Biochemist: A phenylalanine, the second of two side by side on a helix, touches both antibody chains at this site. The target is a polymerase nucleotidyl transferase domain-containing protein from Thermosediminibacteraceae.

Its sequence is: MVKAKNEIMEIISDYTGKLRKYIKINRVILFGSYAKGDALKESDVDLAIVSEDFGKMSFFERLELLYKCWNYDVGADLLGYTPEEFEELANKISFVAEILKTGIDVTSNNEKEGA

The starting antibody Fv is: VH: DVQLQESGPSLVKPSQTLSLTCSVTGDSNGVRVSSWIRKFPGNRLEYMGYVLAKYHNGYNPSLKSRISITRDTSKNQYYLDLNSVTTEDTATYYCANMLVRYWGQGTLVTVSA VL: DIVLTQSPATLSVTPGNSVSLSCRASQSVDRYVHWYQQKSHESPRLLIKYATTLMSGIPSRFSGSGSGTDFTLSINSVETEDFGMYFCQQYDGEQLTFGGGTKLEIK

Backbone model:
Amino acid sequence: MVKAKNEIMEIISDYTGKLRKYIKINRVILFGSYAKGDALKESDVDLAIVSEDFGKMSFFERLELLYKCWNYDVGADLLGYTPEEFEELANKISFVAEILKTGIDVTSNNEKEGA
Amino acid sequence: DVQLQESGPSLVKPSQTLSLTCSVTGDSNGVRVSSWIRKFPGNRLEYMGYVLAKYHNGYNPSLKSRISITRDTSKNQYYLDLNSVTTEDTATYYCANMLVRYWGQGTLVTVSA
Amino acid sequence: DIVLTQSPATLSVTPGNSVSLSCRASQSVDRYVHWYQQKSHESPRLLIKYATTLMSGIPSRFSGSGSGTDFTLSINSVETEDFGMYFCQQYDGEQLTFGGGTKLEIK
């Protein structure tokens, strides 16, 4: 069954809460089918996580951490960028530029109540 | 504990497609990404590529148009397709996780007429 | 592509002696180097991550050193179980490559 948008937002909020035990989160972008509103039963939740702490990690180490924290019934495609990488790629023909065109910045939704 | 197991044919004819399956069992936290590595006769290892998500596949440039790595998350399986094989593709094929910490047993594939 | 050159290709040693295996990268890979051991008829085993960090369960006679372009795997007092192939691997960025390997064999 396709999950409702509010259910996905609750999952993202819980997920980012777990992640904050390891890294500071600068931005969270929901993209792909859930952001566009055309998700199917088998659709993954697509998230880009921007963190300055990824500068101390290789590409593959970032992915290991991101998937370590994902324990939900829905699948996920999880991407990690530093703010510098995200800004550089956003200004080019790139996957990040496509994420920004179609995605929803959900950072503030996941920082309700602050720290 | 994560366990990785390769399966597929042990003999493939030249010009055919080599298709292998990697099945992932056990504690799968952090093993949503599958990599494929092969070991040639003479002990040379080659990283073939990985699949992370539908938006992220990283392939060795030497294999570019011949390789496809895909996944079926409902079955916790990952697939390697290598097109237009030649005898030079004879190797032991391993699946592994993204950081190449856990390796499958390996499966020998011989390409021969 | 980042090329890793391992030397020597073959190293013959009497058990009890110490050895060092070299891995040289064609460009800096910082500390993003792994070392693997592969014995006959087995899958590779991760020995060292991050150039210097010994994996849990690996004997302390193994150690790694280096950063940038030059990396070394050292085995103090080689034991008979240590014979086999040793590979370095770099994982800087999205490009993963292996060295050609060093065969450690009994003298």

Structural biologist: All the structures and binding effects here are predicted by computation, with none measured at the bench. Numbering runs sequentially along each chain, following no antibody scheme.

Biochemist: Heavy-chain L99, in CDR-H3, rests against target F60 and E64. What does L99F do?

Structural biologist: Predicted affinity rises, and this becomes the baseline, the design that further mutations build on and are compared with. The ring keeps target E64 and trades F60 for L63, perhaps filling the space along that helix better.

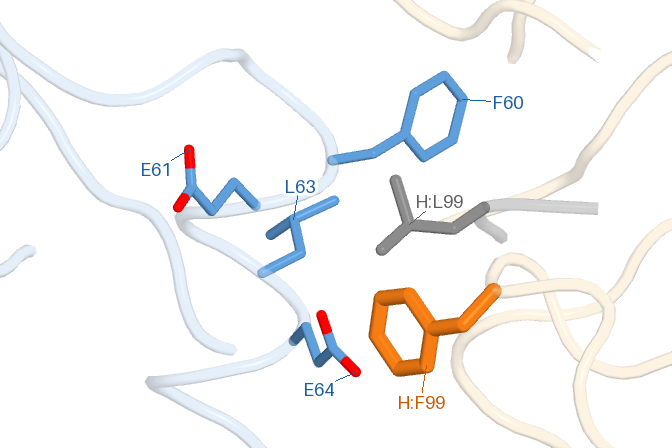
Heavy-chain L99F near target F60, L63 and E64, with the old side chain gray, the new one orange and target residues blue. In every panel, a dashed line is a polar contact in that particular model; some don't hold up in repeat predictions, and the text doesn't count them.

Biochemist: What about heavy-chain K54G with light-chain Y91S and D92E? The lysine forms a salt bridge with target D46, the tyrosine contacts F60, and the aspartate grazes S58.

Structural biologist: The design is predicted to bind better, so all three stay. The bridge disappears, but light-chain S91 makes a backbone hydrogen bond with target S58, and heavy-chain L52 meets target Y67. Smaller side chains may let the loops settle closer, though no single mutation can take the credit.

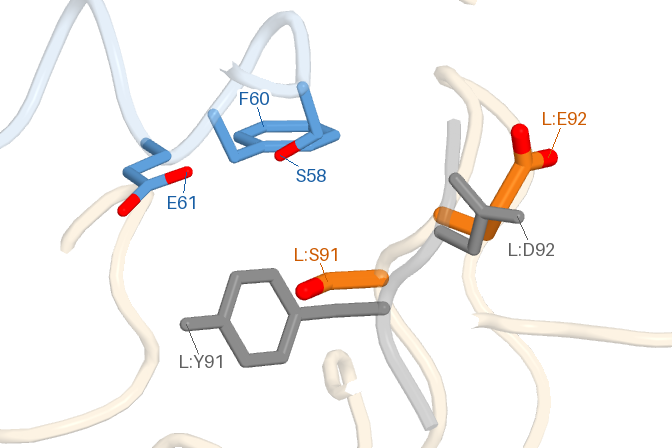
Light-chain Y91S and D92E beside target S58, F60 and E61.

Biochemist: Light-chain E94 lies against target F59. Does reversing its charge with E94R matter?

Structural biologist: Predicted affinity holds level, and the baseline stands. Arginine also contacts F59, suggesting that the side chain's carbon stem counts more than its charge.

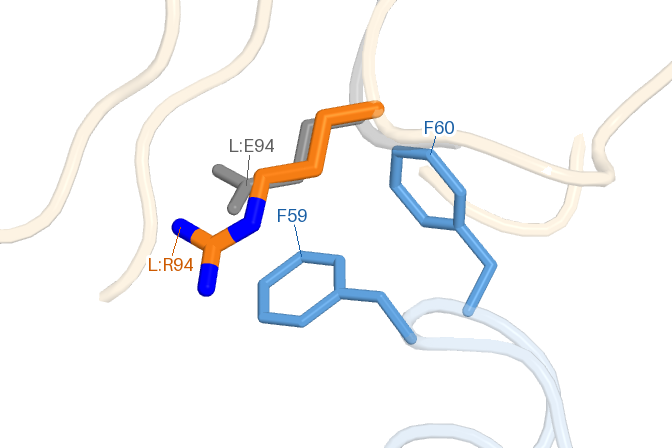
Light-chain E94R beside target F59 and F60.

Biochemist: Light-chain Y50 contacts target E61 and hydrogen-bonds to E64, while light-chain L96 touches target F60. How do Y50L and L96H fare together?

Structural biologist: They make a far poorer predicted binder and are dropped. No reliable pose emerges, so there are no new contacts to read. Losing a hydrogen bond or putting polar histidine against phenylalanine could each be costly.

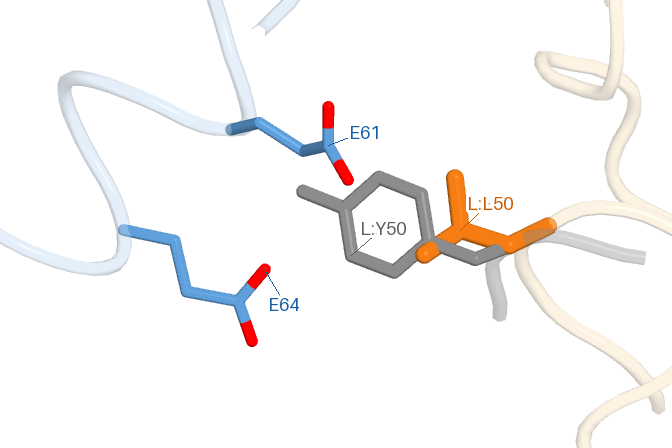
Light-chain Y50L with target E61 and E64.

Biochemist: And heavy-chain M98L? The methionine touches target F59, F60 and L63.

Structural biologist: It performs about the same in silico and isn't kept. Leucine retains F60 and L63, apparently an adequate hydrophobic substitute.

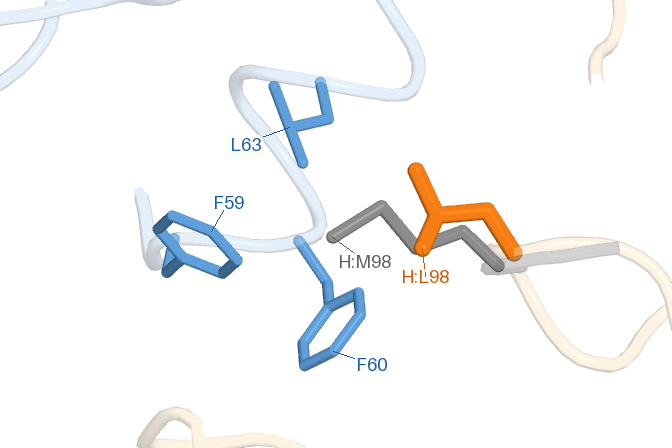
Heavy-chain M98L beside target F59, F60 and L63.

Biochemist: Suppose heavy-chain F99I accompanies light-chain E94R. The phenylalanine now touches target L63, E64 and Y67, and the glutamate touches F59.

Structural biologist: That pair is predicted to improve binding and enters the baseline. Both positions keep their partners, while heavy-chain R101 gains a salt bridge to target E64. Heavy-chain L52 and M98 lose target Y67 and F60, respectively. Since E94R alone is neutral, I suspect the compact isoleucine helps CDR-H3 fit.

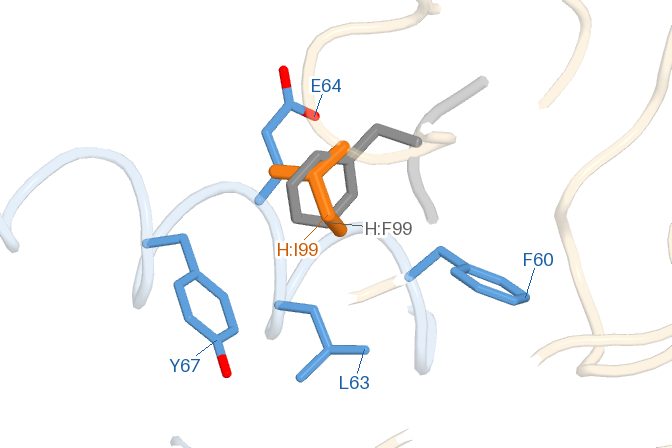
Heavy-chain F99I among target F60, L63, E64 and Y67.

Biochemist: What of heavy-chain Y50F and L52F with light-chain E92M? The tyrosine sits against target F59 and F60, the leucine against L63 and L79, and the glutamate skims S58.

Structural biologist: Predicted binding hardly changes, so none is adopted. Their contacts persist and heavy-chain F52 adds target Y67, but heavy-chain R71 loses its bridge to target D44. Gains and losses may cancel.

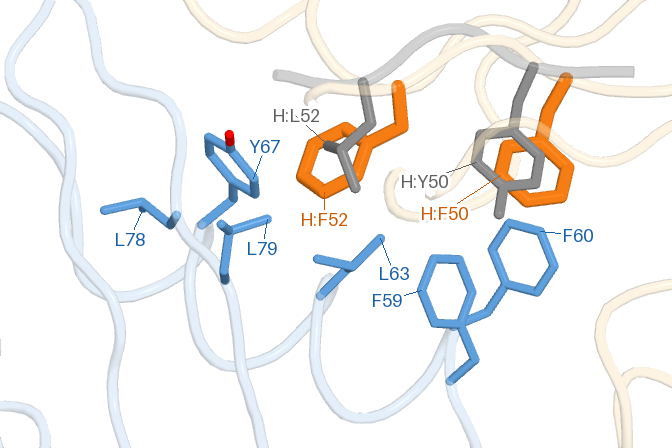
Heavy-chain L52F and Y50F with target F59, F60, L63, Y67 and L79.

Biochemist: Heavy-chain N29 brushes target W70 and G75, and heavy-chain R32 brushes Y67, A76 and D77. What happens with N29Q and R32L, plus light-chain R94F at the target F59 contact?

Structural biologist: Predicted affinity falls sharply, and the baseline stays. The glutamine reaches target N71, Y72 and D73, hydrogen-bonding to the Y72 backbone; the leucine meets Y67 and the phenylalanine keeps F59. However, heavy-chain I99 loses target L63, so new contacts at the edge may come at the centre's expense.

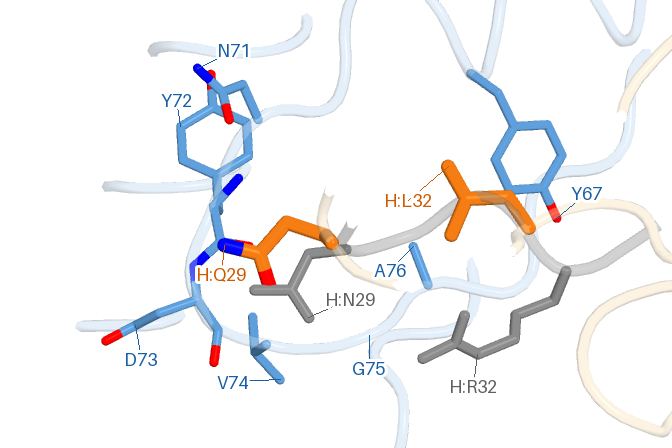
Heavy-chain N29Q and R32L near target Y67, N71, Y72 and D73.

Biochemist: In this baseline, heavy-chain M98 has no consistent target contact. How does M98L do here?

Structural biologist: There is no real predicted difference, and methionine remains. Leucine reaches target F60, but that contact seems to add little.

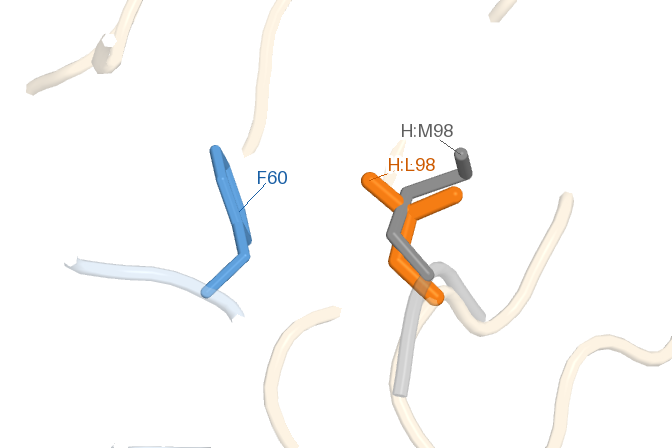
Heavy-chain M98L beside target F60.

Biochemist: And light-chain E92Q with G93S? The old residues only graze target S58 and F60, respectively.

Structural biologist: The design ties with the baseline in silico and is set aside. Both new residues remain just as marginal, which probably explains the tolerance.

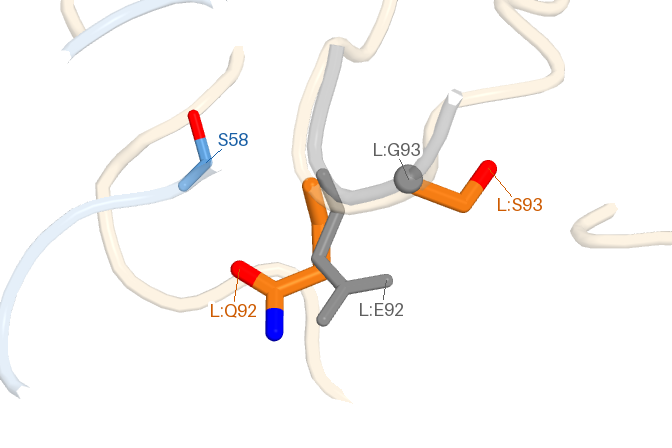
Light-chain E92Q and G93S near target S58.

Biochemist: Take heavy-chain Y50F and L52A with light-chain Y50F. In that order, the old residues contact target F59 and F60, L63 and L79, and E61 and E64.

Structural biologist: That combination is predicted to bind far worse and is discarded. Heavy-chain F50 keeps its partners, but the alanine loses both of its own, and neighbouring A53 leaves target D77. Light-chain F50 retains only target E61, lacking the hydroxyl that bonds to E64. Lost hydrophobic contact and the missing bond may both contribute.

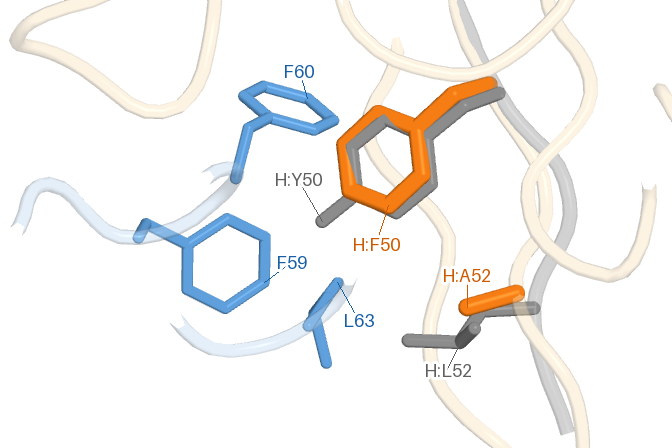
Heavy-chain L52A and Y50F near target F59, F60 and L63, with the old binder laid onto the new pose.

Biochemist: What about heavy-chain N29V alone, at that light contact with target W70 and G75?

Structural biologist: It underperforms in silico, so asparagine stays. Valine finds no lasting partner and the pose shifts. Heavy-chain G30, V31 and R32 gain contacts, but heavy-chain L52, R71 and I99 lose target L79, D77 and L63, respectively. Asparagine may support a loop shape that keeps those residues seated.

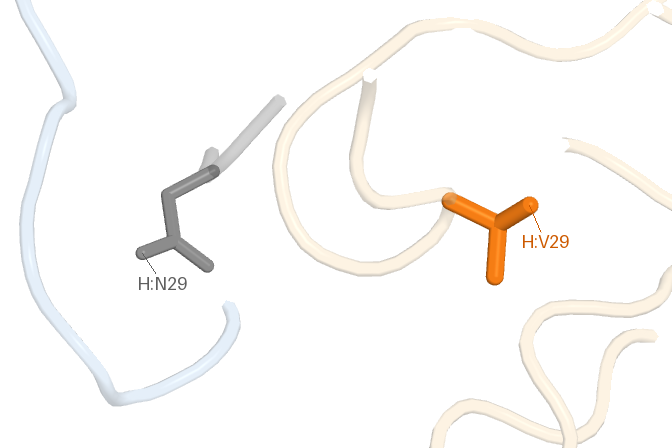
Heavy-chain N29V, with the old binder laid onto the new pose and no target residue close enough to draw.

Biochemist: Light-chain R94 leans on target F59. Does R94Q change anything?

Structural biologist: Predicted affinity is essentially unchanged, and arginine is retained. Glutamine touches F59 too, again suggesting that charge matters little here.

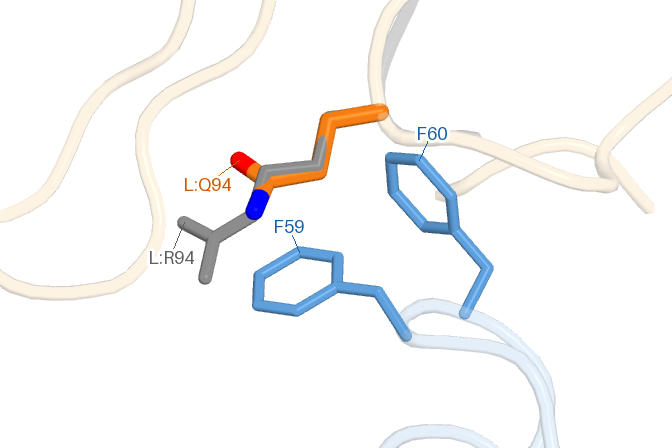
Light-chain R94Q beside target F59 and F60.

Biochemist: How about heavy-chain V31A, L52A and I99F? The valine contacts target Y67, the leucine L63 and L79, and the isoleucine L63, E64 and Y67.

Structural biologist: Together they are predicted to impair binding and aren't carried forward. Neither alanine holds a target contact, and the phenylalanine keeps L63 and E64 but misses Y67. Thinner coverage of this hydrophobic surface is the likely cost.

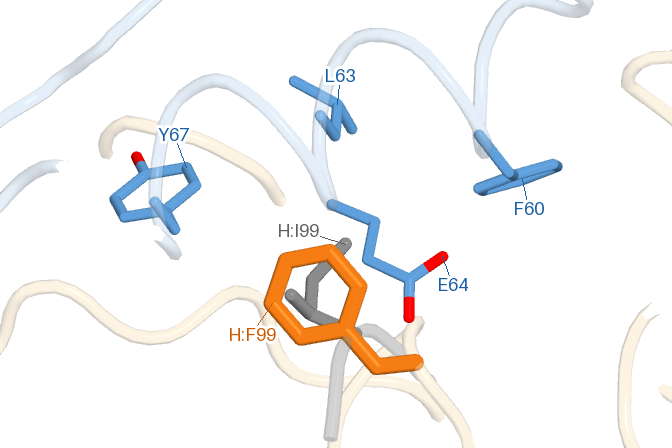
Heavy-chain I99F among target F60, L63, E64 and Y67.

Biochemist: Light-chain Y32 hydrogen-bonds to target E61 and the backbone of K56 and S58. What if Y32R joins heavy-chain I99L, at the contact with target L63, E64 and Y67?

Structural biologist: The result is a poorer predicted binder, leaving the baseline intact. The arginine forms a salt bridge with target E61 but loses the S58 bond, while light-chain R31 loses its own links to target K56 and E61, so the arginines may compete. The leucine trades target L63 and Y67 for F60, which could also hurt.

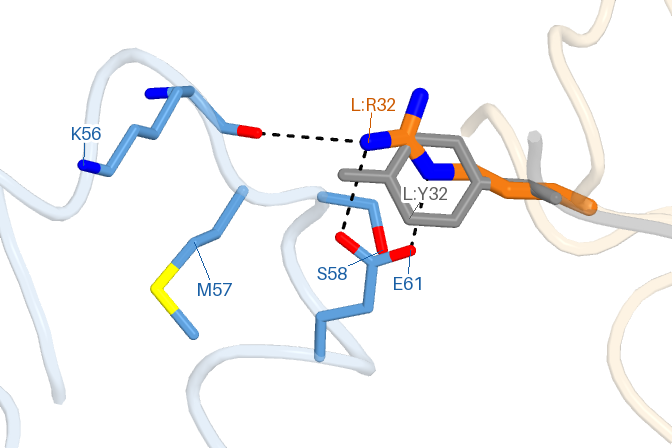
Light-chain Y32R with target K56, M57, S58 and E61.

Biochemist: And heavy-chain N29L and L52Y with light-chain Y50N? The asparagine skims target W70 and G75, the leucine contacts L63 and L79, and the tyrosine holds E61 and E64.

Structural biologist: Predicted affinity falls steeply, and none is kept. Heavy-chain Y52 preserves its contacts and adds target F59, but the other two new residues find no stable partner. Heavy-chain R101 also loses its bridge to target E64. I suspect the loosened hold on the glutamates, though the mutations aren't separated.

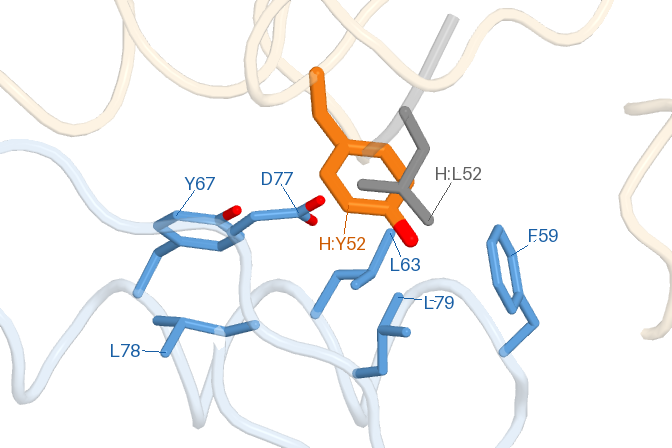
Heavy-chain L52Y near target F59, L63, Y67 and L79.

Biochemist: Which design comes out best overall?

Structural biologist: The one with heavy-chain K54G and L99I and light-chain Y91S, D92E and E94R. It is predicted to bind far better than the start, with moderate confidence in the modelled interface.

Its sequence is: VH: DVQLQESGPSLVKPSQTLSLTCSVTGDSNGVRVSSWIRKFPGNRLEYMGYVLAGYHNGYNPSLKSRISITRDTSKNQYYLDLNSVTTEDTATYYCANMIVRYWGQGTLVTVSA VL: DIVLTQSPATLSVTPGNSVSLSCRASQSVDRYVHWYQQKSHESPRLLIKYATTLMSGIPSRFSGSGSGTDFTLSINSVETEDFGMYFCQQSEGRQLTFGGGTKLEIK

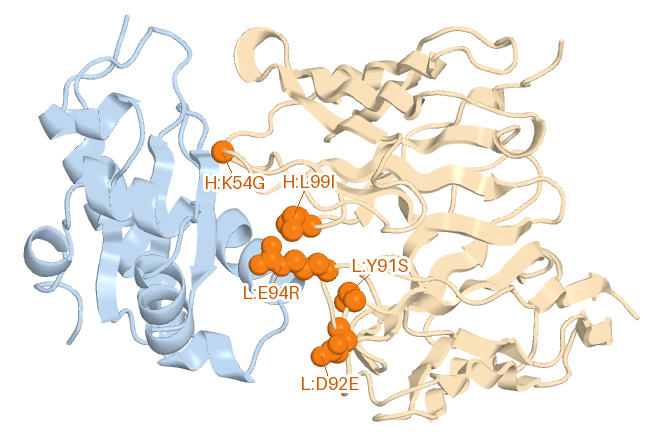
The whole final complex, with the target pale blue, the binder pale orange and side chains that differ from the start as orange spheres.

Biochemist: So what does this target want from a binder?

Structural biologist: The predictions favor hydrophobic cover for target F59, F60, L63, Y67 and L79. That means an aromatic ring at heavy-chain 50, leucine or phenylalanine at heavy-chain 52, isoleucine at heavy-chain 99 and probably leucine at light-chain 96.

They also favor hydrogen-bond donors and positive charges facing the acidic residues. Light-chain R31 and Y32 serve target E61; light-chain K49 and Y50 and heavy-chain R101 serve target E64; and heavy-chain R71 bridges target D44 and D77. Small residues at heavy-chain 54 and light-chain 91 fit this arrangement, while heavy-chain 98 and light-chain 92 and 94 tolerate some variety.

The predictions argue against replacing heavy-chain N29. They also discourage shrinking heavy-chain L52 to alanine or replacing light-chain Y32 or Y50, though those warnings rest on designs with several mutations at once.